# Editing a minibinder against a MIP18 family-like domain-containing protein

The target was a MIP18 family-like domain-containing protein.

Target sequence: MTFTKDDIIDILKTVLDPEVHLDVWTMGLIYNIEVTGKKVAILMTYTTPFCPWGPQLNDEIITTLKDHLGATEVDITLTFDPPYKMTEDLRAMLGI

Starting binder sequence: MSEREFIRRFARYLERFAEKMPEEAEAFFRKYGLPEDLEEAAERLVEEMDEDTELLLRVILANQ

Predicted starting complex, target first:
């Protein structure tokens, strides 16, 4: 199965943050995506460094990419540098 | 939501963090010198929290 970075983004748009109920792409949680063959490396953040659902979110991303695109390895690197900043889209959706 | 209720909910959120990710929570509390009393820890974190993060957290906790 062959896939591109755009295919990965489309999948990420289906993965919802469990607290905000918006997809991780729209929320701006994904900082970088690298594809090497069937290996995917994702650099991402959480809304806060004390989010209790982070590991669950990571597992959903990994499982979804493997199951739907046939990725053989998915590496997620968590960073808070830069700190998460709410996107304009998220602010509008939350009415704040 | 009142400030008292916000702090209570944030303390429970920190409790869930510690339950789900105990090693990460311990390291986080040590790094920032947070007290073991979760309501006191929540109060200290809010004092240092940037405005956007606090607003998002208030929305998250209000919908619980």

All complexes were modeled, and all binding outcomes were predicted from them rather than measured.

## Design 1: Lys20Arg/Phe28Gln

The first design replaced binder Lys20, which lay in helix 1 against target Pro52 and Trp53, and binder Phe28, which met target Pro49 and Phe50 from helix 2. It was predicted to bind far better than the starting binder and became the baseline.

Arg20 hydrogen-bonded to the backbone of target Pro52, while Gln28 stayed against target Phe50. Binder Tyr32 and Leu34 joined the packing around Phe50 as binder Phe10 and Met49 left it, and binder Tyr13 gained a hydrogen bond to target Thr48. The added bonds and repacking probably helped, although neither edit could be credited alone.

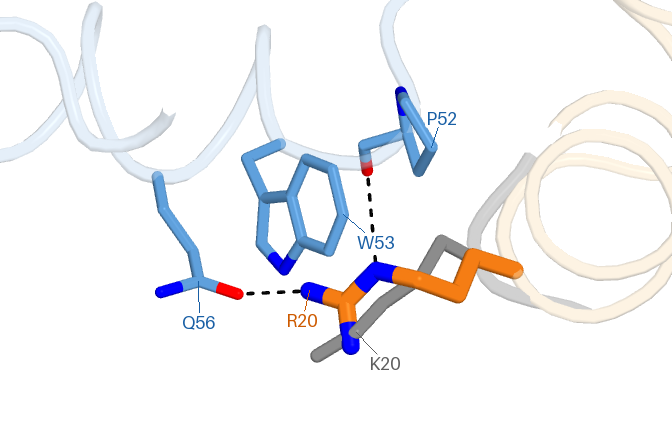
Binder Lys20Arg is shown with the old side chain in gray, the new one in orange, and target Pro52, Trp53 and Gln56 in blue. Each close-up shows one of several predicted models, with close polar atoms joined by dashes; the discussion ignores those that don't recur across predictions.

## Design 2: Gln28Tyr

Binder Gln28, resting against target Phe50, was changed to tyrosine. Predicted binding was worse, so glutamine stayed.

Tyr28 touched target Pro49 and Phe50, as the original phenylalanine had. Binder Phe10 returned to Phe50, but binder Tyr32 and Leu34 lost it. An aromatic ring at position 28 may have kept these neighbors from closing around the target's ring.

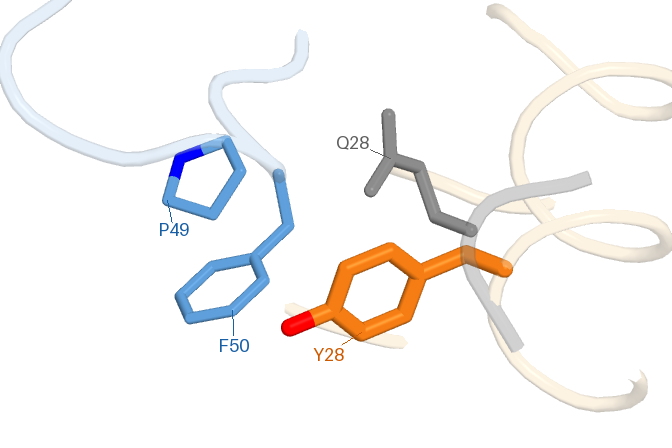
Binder Gln28Tyr is shown with target Pro49 and Phe50.

## Design 3: Met21Phe

Phenylalanine replaced binder Met21, a loop residue touching target Pro55. This design was predicted to bind worse and was set aside.

Phe21 reached target Pro52 as well as Pro55, and binder Phe29 gained contact with target Phe50. These additions did not explain the decline, though a rigid ring may have suited the loop less well than flexible methionine.

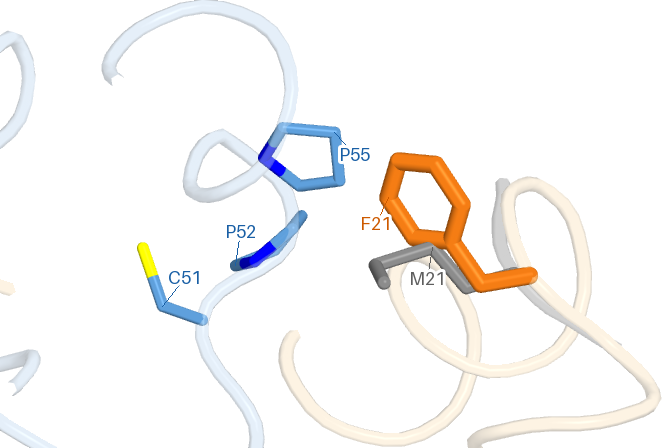
Binder Met21Phe appears beside target Cys51, Pro52 and Pro55.

## Design 4: Phe17Gln/Asp52Phe

These edits fell on separate binder helices. Phe17 in helix 1 had packed against target Phe50 and Pro52, while Asp52 in helix 4 had touched target Met86 and formed a salt bridge with target Arg91. The variant was predicted to bind far worse, and neither edit was kept.

The binder could not be placed reliably on the target. Losing an aromatic surface or a charge pair could each have been costly, and this design did not separate them.

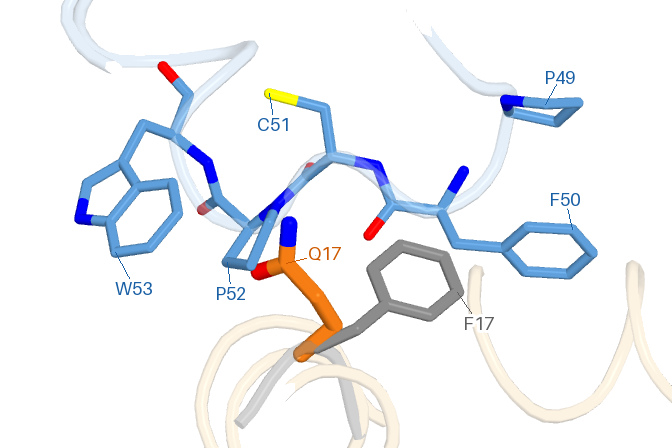
Binder Phe17Gln is laid onto the earlier design's pose, near target Phe50 and Pro52.

## Design 5: Ile60Leu

Binder Ile60, in helix 4 against target Glu19 and Val20, was exchanged for its isomer leucine. The prediction was for far worse binding, and isoleucine was retained.

Leu60 touched the same target residues, so the contacts offered no explanation. Leucine branches one carbon farther from the backbone, and that difference in shape may have mattered.

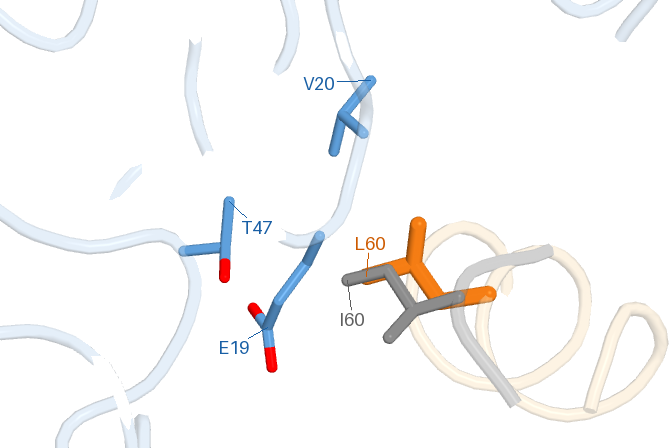
Binder Ile60Leu is drawn with target Glu19, Val20 and Thr47.

## Design 6: Leu45Tyr

In helix 3, tyrosine replaced binder Leu45, which had touched target Phe50. The design was predicted to bind better and became the baseline, now carrying Lys20Arg/Phe28Gln/Leu45Tyr.

Tyr45 covered target Pro49 as well as Phe50. Elsewhere in the binder, Gln28 gained a hydrogen bond to the backbone of target Pro49, Phe10 regained target Phe50, and Ile60 reached target Thr47. Aromatic rings pack well against proline, and the larger side chain plausibly helped seat this target loop.

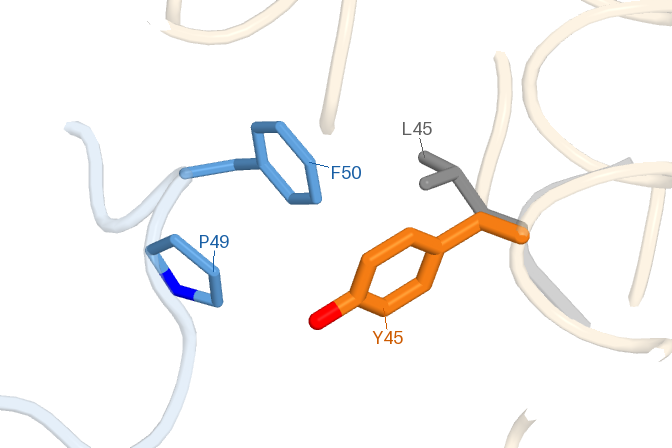
Binder Leu45Tyr is shown beside target Pro49 and Phe50.

## Design 7: Tyr13Ser/Phe29Tyr

Serine replaced binder Tyr13, a helix 1 residue that had hydrogen-bonded to target Glu19 and Thr48 and packed against target Glu19, Phe50 and Pro52. Binder Phe29, touching Phe50 from helix 2, became tyrosine. Predicted binding was far worse, leaving the baseline unchanged.

No dependable arrangement of the complex emerged. Serine kept a hydroxyl but lacked tyrosine's reach and ring, a likely cost, although the edit at position 29 could also have contributed.

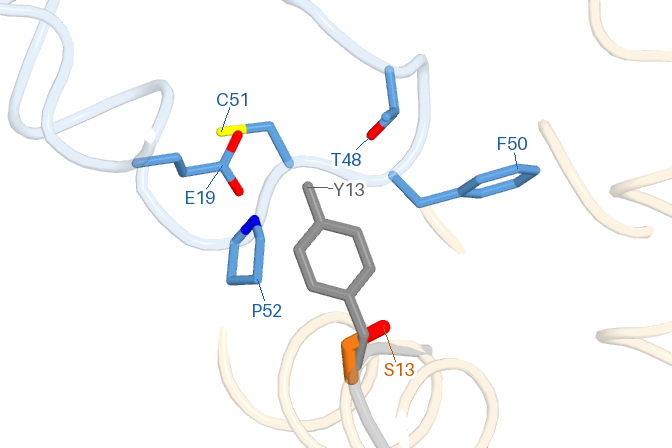
Binder Tyr13Ser is overlaid on the earlier design's pose, with target Glu19, Thr48, Phe50 and Pro52.

## Design 8: Phe17Arg

Binder Phe17, whose ring lay against target Phe50 and Pro52, became arginine. The variant was predicted to bind far worse and was dropped.

Its position on the target was too uncertain to assign contacts. This single edit suggested that a flexible, charged side chain could not stand in for the ring on that nonpolar patch.

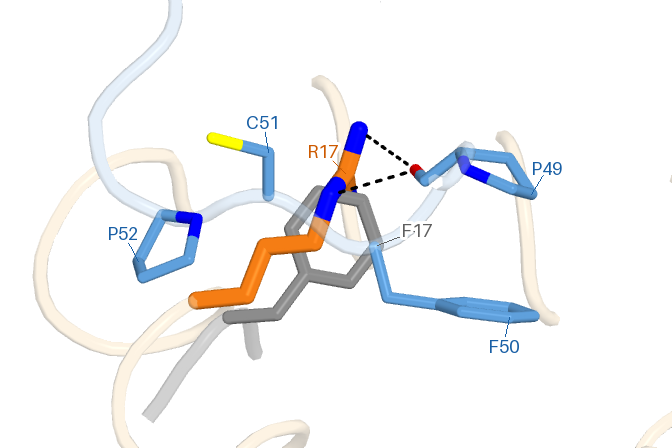
Binder Phe17Arg appears with target Pro49, Phe50, Cys51 and Pro52.

## Design 9: Tyr13Trp/Leu14Val

Adjacent residues of binder helix 1 changed together: Tyr13, the hydrogen-bond partner of target Glu19 and Thr48, and Leu14, which touched target Phe50. Far worse binding was predicted, and the baseline stood.

Trp13 lay against target Phe50, Cys51 and Pro52 but lacked the hydrogen bonds, while Val14 still touched Phe50. Binder Gln28 also lost its bond to target Pro49. The missing tyrosine hydroxyl was a plausible cause, but valine, smaller than leucine and less suited to helices, may have shared responsibility.

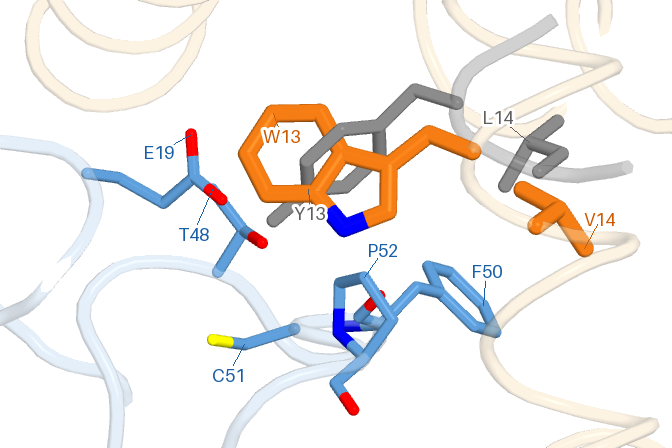
Binder Tyr13Trp/Leu14Val is shown with target Glu19, Thr48, Phe50, Cys51 and Pro52.

## Design 10: Gln28Met

Methionine replaced binder Gln28, which had touched target Phe50 and hydrogen-bonded to the backbone of target Pro49. This design was predicted to bind far worse and was not carried forward.

Met28 packed against target Pro49, Phe50 and Phe80, while binder Tyr32 and Tyr45 lost Pro49. Methionine resembles glutamine in length but cannot donate a side-chain hydrogen bond, and its wider packing apparently did not compensate.

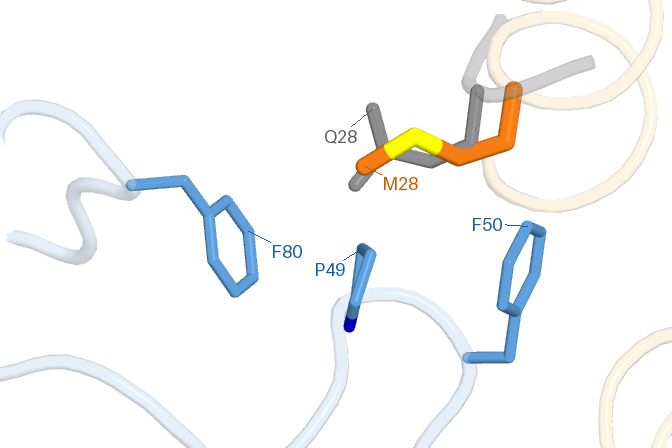
Binder Gln28Met is drawn beside target Pro49, Phe50 and Phe80.

## Design 11: Tyr13Ala/Phe29Trp

Binder Tyr13, which linked target Glu19 and Thr48, was shortened to alanine, and binder Phe29, against target Phe50, was enlarged to tryptophan. The baseline held, as predicted binding was far worse.

The modeled complex was unreliable. Alanine removed both ring and hydroxyl, and tryptophan may have crowded the pocket around target Phe50, but their effects could not be told apart.

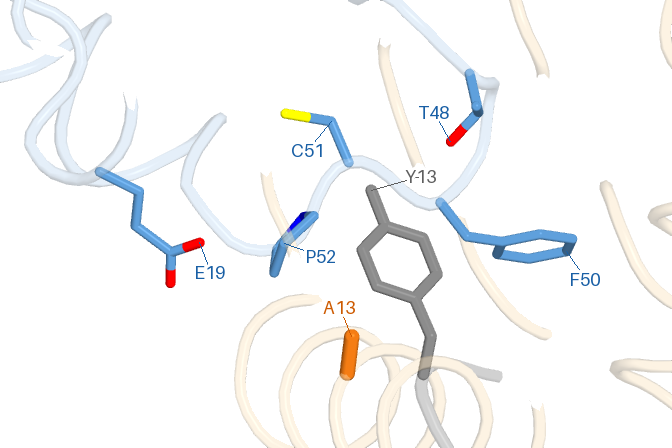
Binder Tyr13Ala appears with target Glu19, Thr48, Phe50 and Pro52.

## Design 12: Leu14Met/Gln28Asp

Both binder residues edited here had touched target Phe50, and Gln28 had also bonded to the backbone of target Pro49. The variant was predicted to bind far worse and was discarded.

Met14 and Asp28 still met Phe50, but the backbone bond was gone. Binder Leu56 also lost target Met86, and binder Ile60 lost target Thr47. Aspartate is shorter than glutamine and, when charged, has no hydrogen to offer a backbone carbonyl. That probably mattered, though Met14 could not be ruled out.

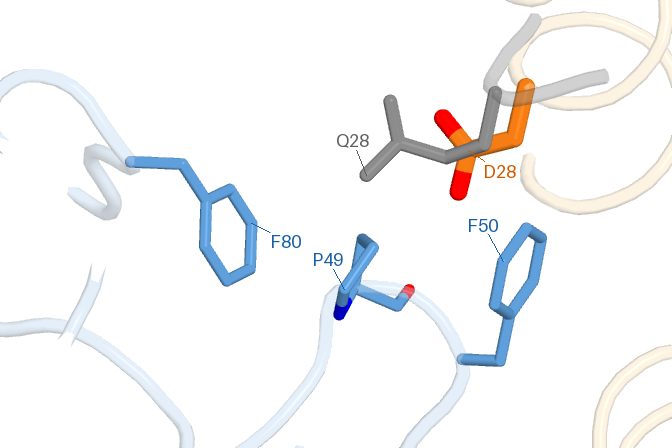
Binder Gln28Asp is shown with target Pro49, Phe50 and Phe80.

## Design 13: Leu56Tyr

Binder Leu56, nestled from helix 4 against target Thr47, Tyr84 and Met86, became tyrosine. Binding was predicted to be far worse, so leucine remained.

Tyr56 hydrogen-bonded to target Glu19 and Thr47 and touched target Thr47, Thr48, Met86, Leu90 and Leu94. However, it left Tyr84, and binder Phe10, Tyr45 and Ile60 lost target Phe50, Pro49 and Val20, respectively. The bulkier residue seemed to gain local interactions at the expense of the overall fit.

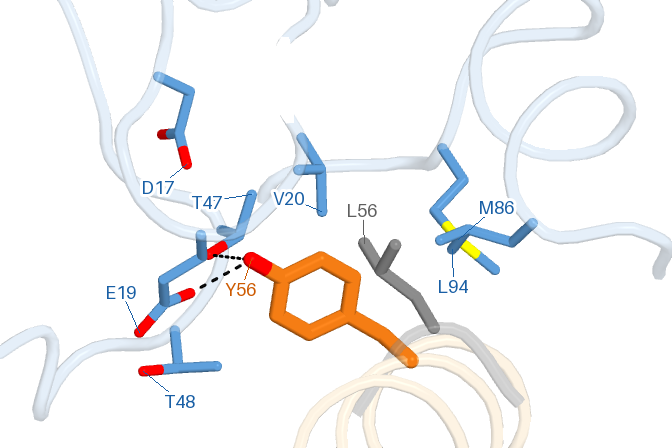
Binder Leu56Tyr is drawn among target Glu19, Thr47, Thr48, Met86 and Leu94.

## Design 14: Tyr45Thr

Threonine replaced binder Tyr45, which had covered target Pro49 and Phe50. The resulting design was predicted to bind far worse, and tyrosine was kept.

Thr45 only grazed Phe50, while binder Met21 lost target Pro52 and binder Ile60 lost target Thr47. Taken with the earlier leucine, this suggested that position 45 needed a large side chain to reach across to the target loop.

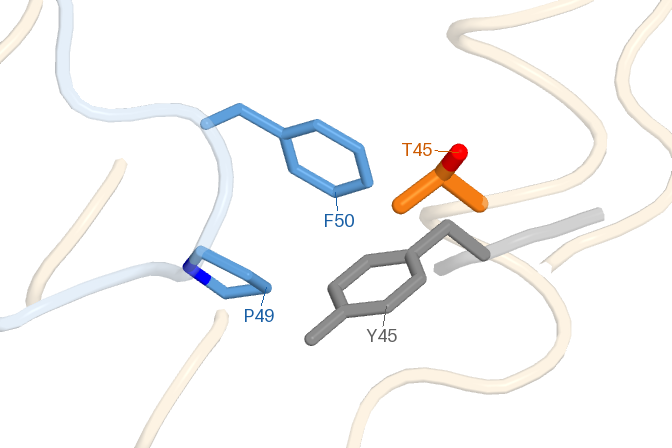
Binder Tyr45Thr appears beside target Pro49 and Phe50.

## Design 15: Phe17Ile

Binder Phe17, against target Phe50 and Pro52, was changed to isoleucine. Far worse binding was predicted, and the baseline stayed as it was.

As with arginine at this position, no trustworthy placement was found. Hydrophobicity alone therefore seemed insufficient, and the flat face and reach of phenylalanine were probably what suited the site.

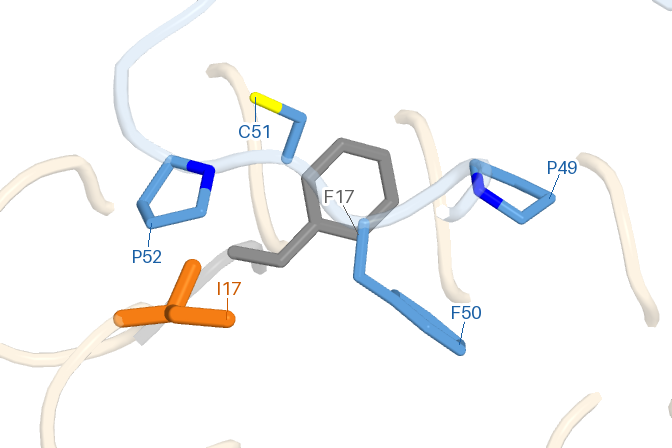
Binder Phe17Ile is shown with target Pro49, Phe50, Cys51 and Pro52.

## Design 16: Asp52Gln

Glutamine replaced binder Asp52, which had touched target Met86 and formed a salt bridge with target Arg91 while lying near the like-charged target Glu88. The design was predicted to bind worse and was not adopted.

Gln52 packed against Met86 and Arg91 without the salt bridge, and binder Ile60 lost target Thr47. Attraction to the arginine had apparently outweighed any repulsion from the glutamate.

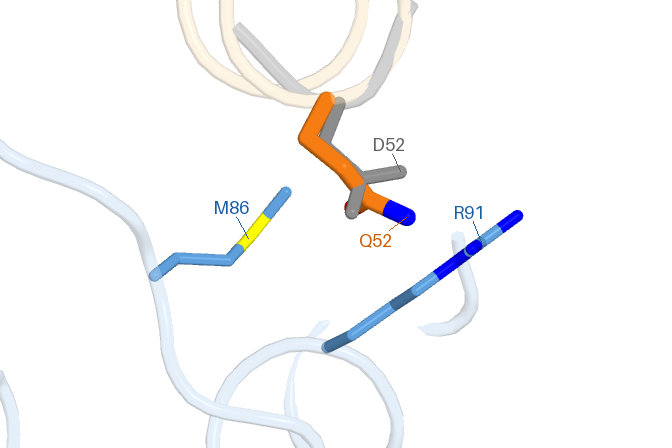
Binder Asp52Gln is drawn with target Met86 and Arg91.

## Design 17: Leu14Phe/Leu56Ala

Binder Leu14, against target Phe50, was enlarged, while binder Leu56, against target Thr47, Tyr84 and Met86, was trimmed. Predicted binding was far worse, and both leucines stayed.

Phe14 still touched Phe50, but Ala56 no longer reached Met86. Despite new contacts along helix 4, binder Gln28 lost its bond to target Pro49, and binder Tyr32 and Leu34 lost target Pro49 and Phe50, respectively. Crowding at position 14, a gap at position 56, or both could have been responsible.

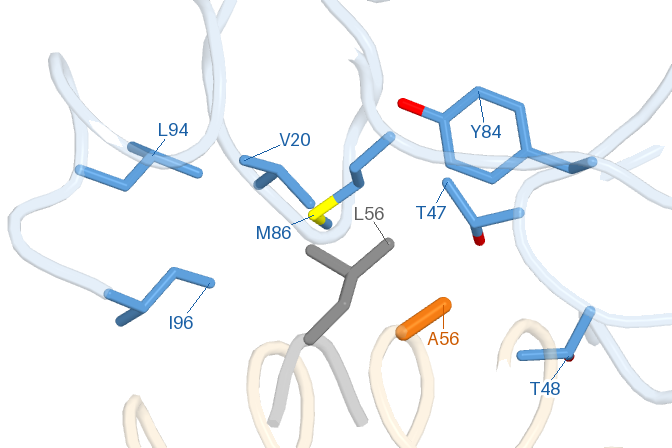
Binder Leu56Ala appears with target residues including Thr47, Tyr84 and Met86.

## Design 18: Leu14Phe

Here phenylalanine replaced binder Leu14, beside target Phe50, with no accompanying edit. This variant was predicted to bind far worse than the baseline and was set aside.

Phe14 kept the contact, but binder Phe10 lost target Phe50 and binder Tyr45 lost target Pro49, consistent with an overfilled pocket. Since this edit sufficed for a large decline, the preceding design revealed little about Leu56Ala itself.

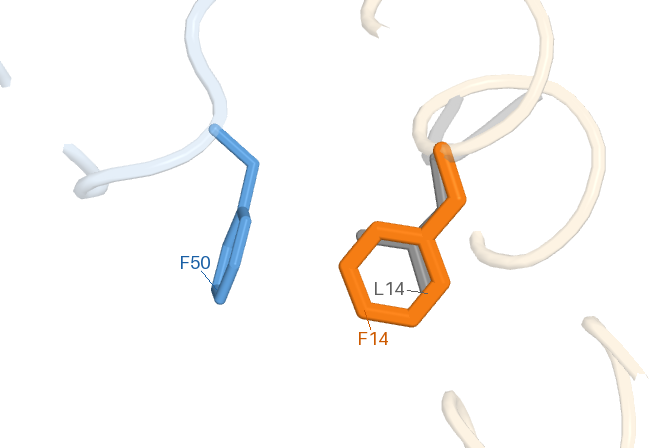
Binder Leu14Phe is shown beside target Phe50.

## Design 19: Asp50Ile

Binder Asp50, a loop residue that only brushed target Lys85, became isoleucine. The prediction was for worse binding, so aspartate was retained.

Ile50 made marginal contact with target Tyr84, whose backbone gained a hydrogen bond from binder Thr53. Meanwhile, binder Gln28 lost its bond to target Pro49, and binder Ile60 lost target Thr47. The effect may have been indirect, since aspartate often stabilizes the start of a helix and this one lay just before helix 4.

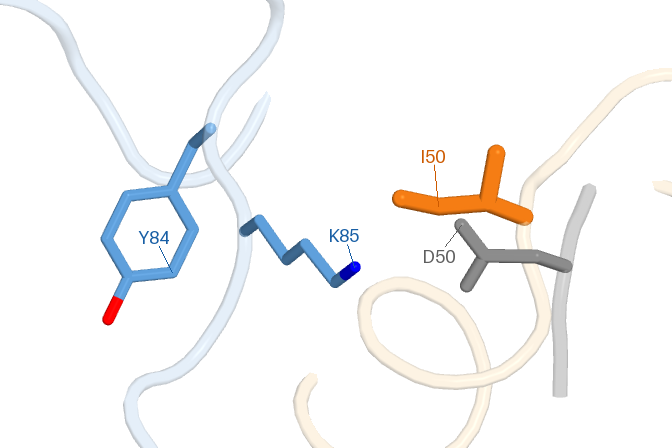
Binder Asp50Ile is drawn with target Tyr84 and Lys85.

## The final design: Lys20Arg/Phe28Gln/Leu45Tyr

Design 6 was the best overall. It was predicted to bind far better than the starting binder, and its interface was modeled with confidence.

Final binder sequence: MSEREFIRRFARYLERFAERMPEEAEAQFRKYGLPEDLEEAAERYVEEMDEDTELLLRVILANQ

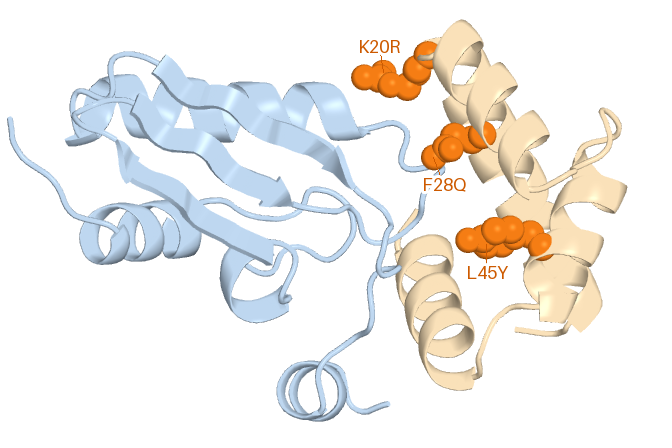
The final complex is shown with the target in pale blue, the binder in pale orange, and side chains that differ from the start as orange spheres.

## What the predictions favored

The predictions favored a fitted pocket around target Phe50 and its neighbors Pro49 and Pro52, lined by binder Phe10, Tyr13, Leu14, Phe17, Phe29, Tyr32, Leu34 and Tyr45. Aromatic rings were preferred at binder positions 17 and 45, whereas leucine at 14 and methionine at nearby 21 fared better than phenylalanine.

Around this pocket, they favored hydrogen-bond donors with enough reach: binder Gln28 to the backbone of target Pro49, binder Tyr13 to target Glu19 and Thr48, and binder Arg20 to the backbone of target Pro52. The case for glutamine was clearest, as positions 13 and 20 were never edited alone.

On binder helix 4, they favored Leu56 against target Thr47, Tyr84 and Met86, Ile60 against target Glu19 and Val20, and a negative charge at position 52 facing target Arg91, with Asp50 kept in the binder's preceding loop.

The changes to avoid were removing the pocket's rings, adding aromatic bulk at binder positions 14, 21, 28 or 56, and giving up the backbone hydrogen bond or the salt bridge. Neither extra contacts nor a chemically conservative edit ensured that predicted binding would hold.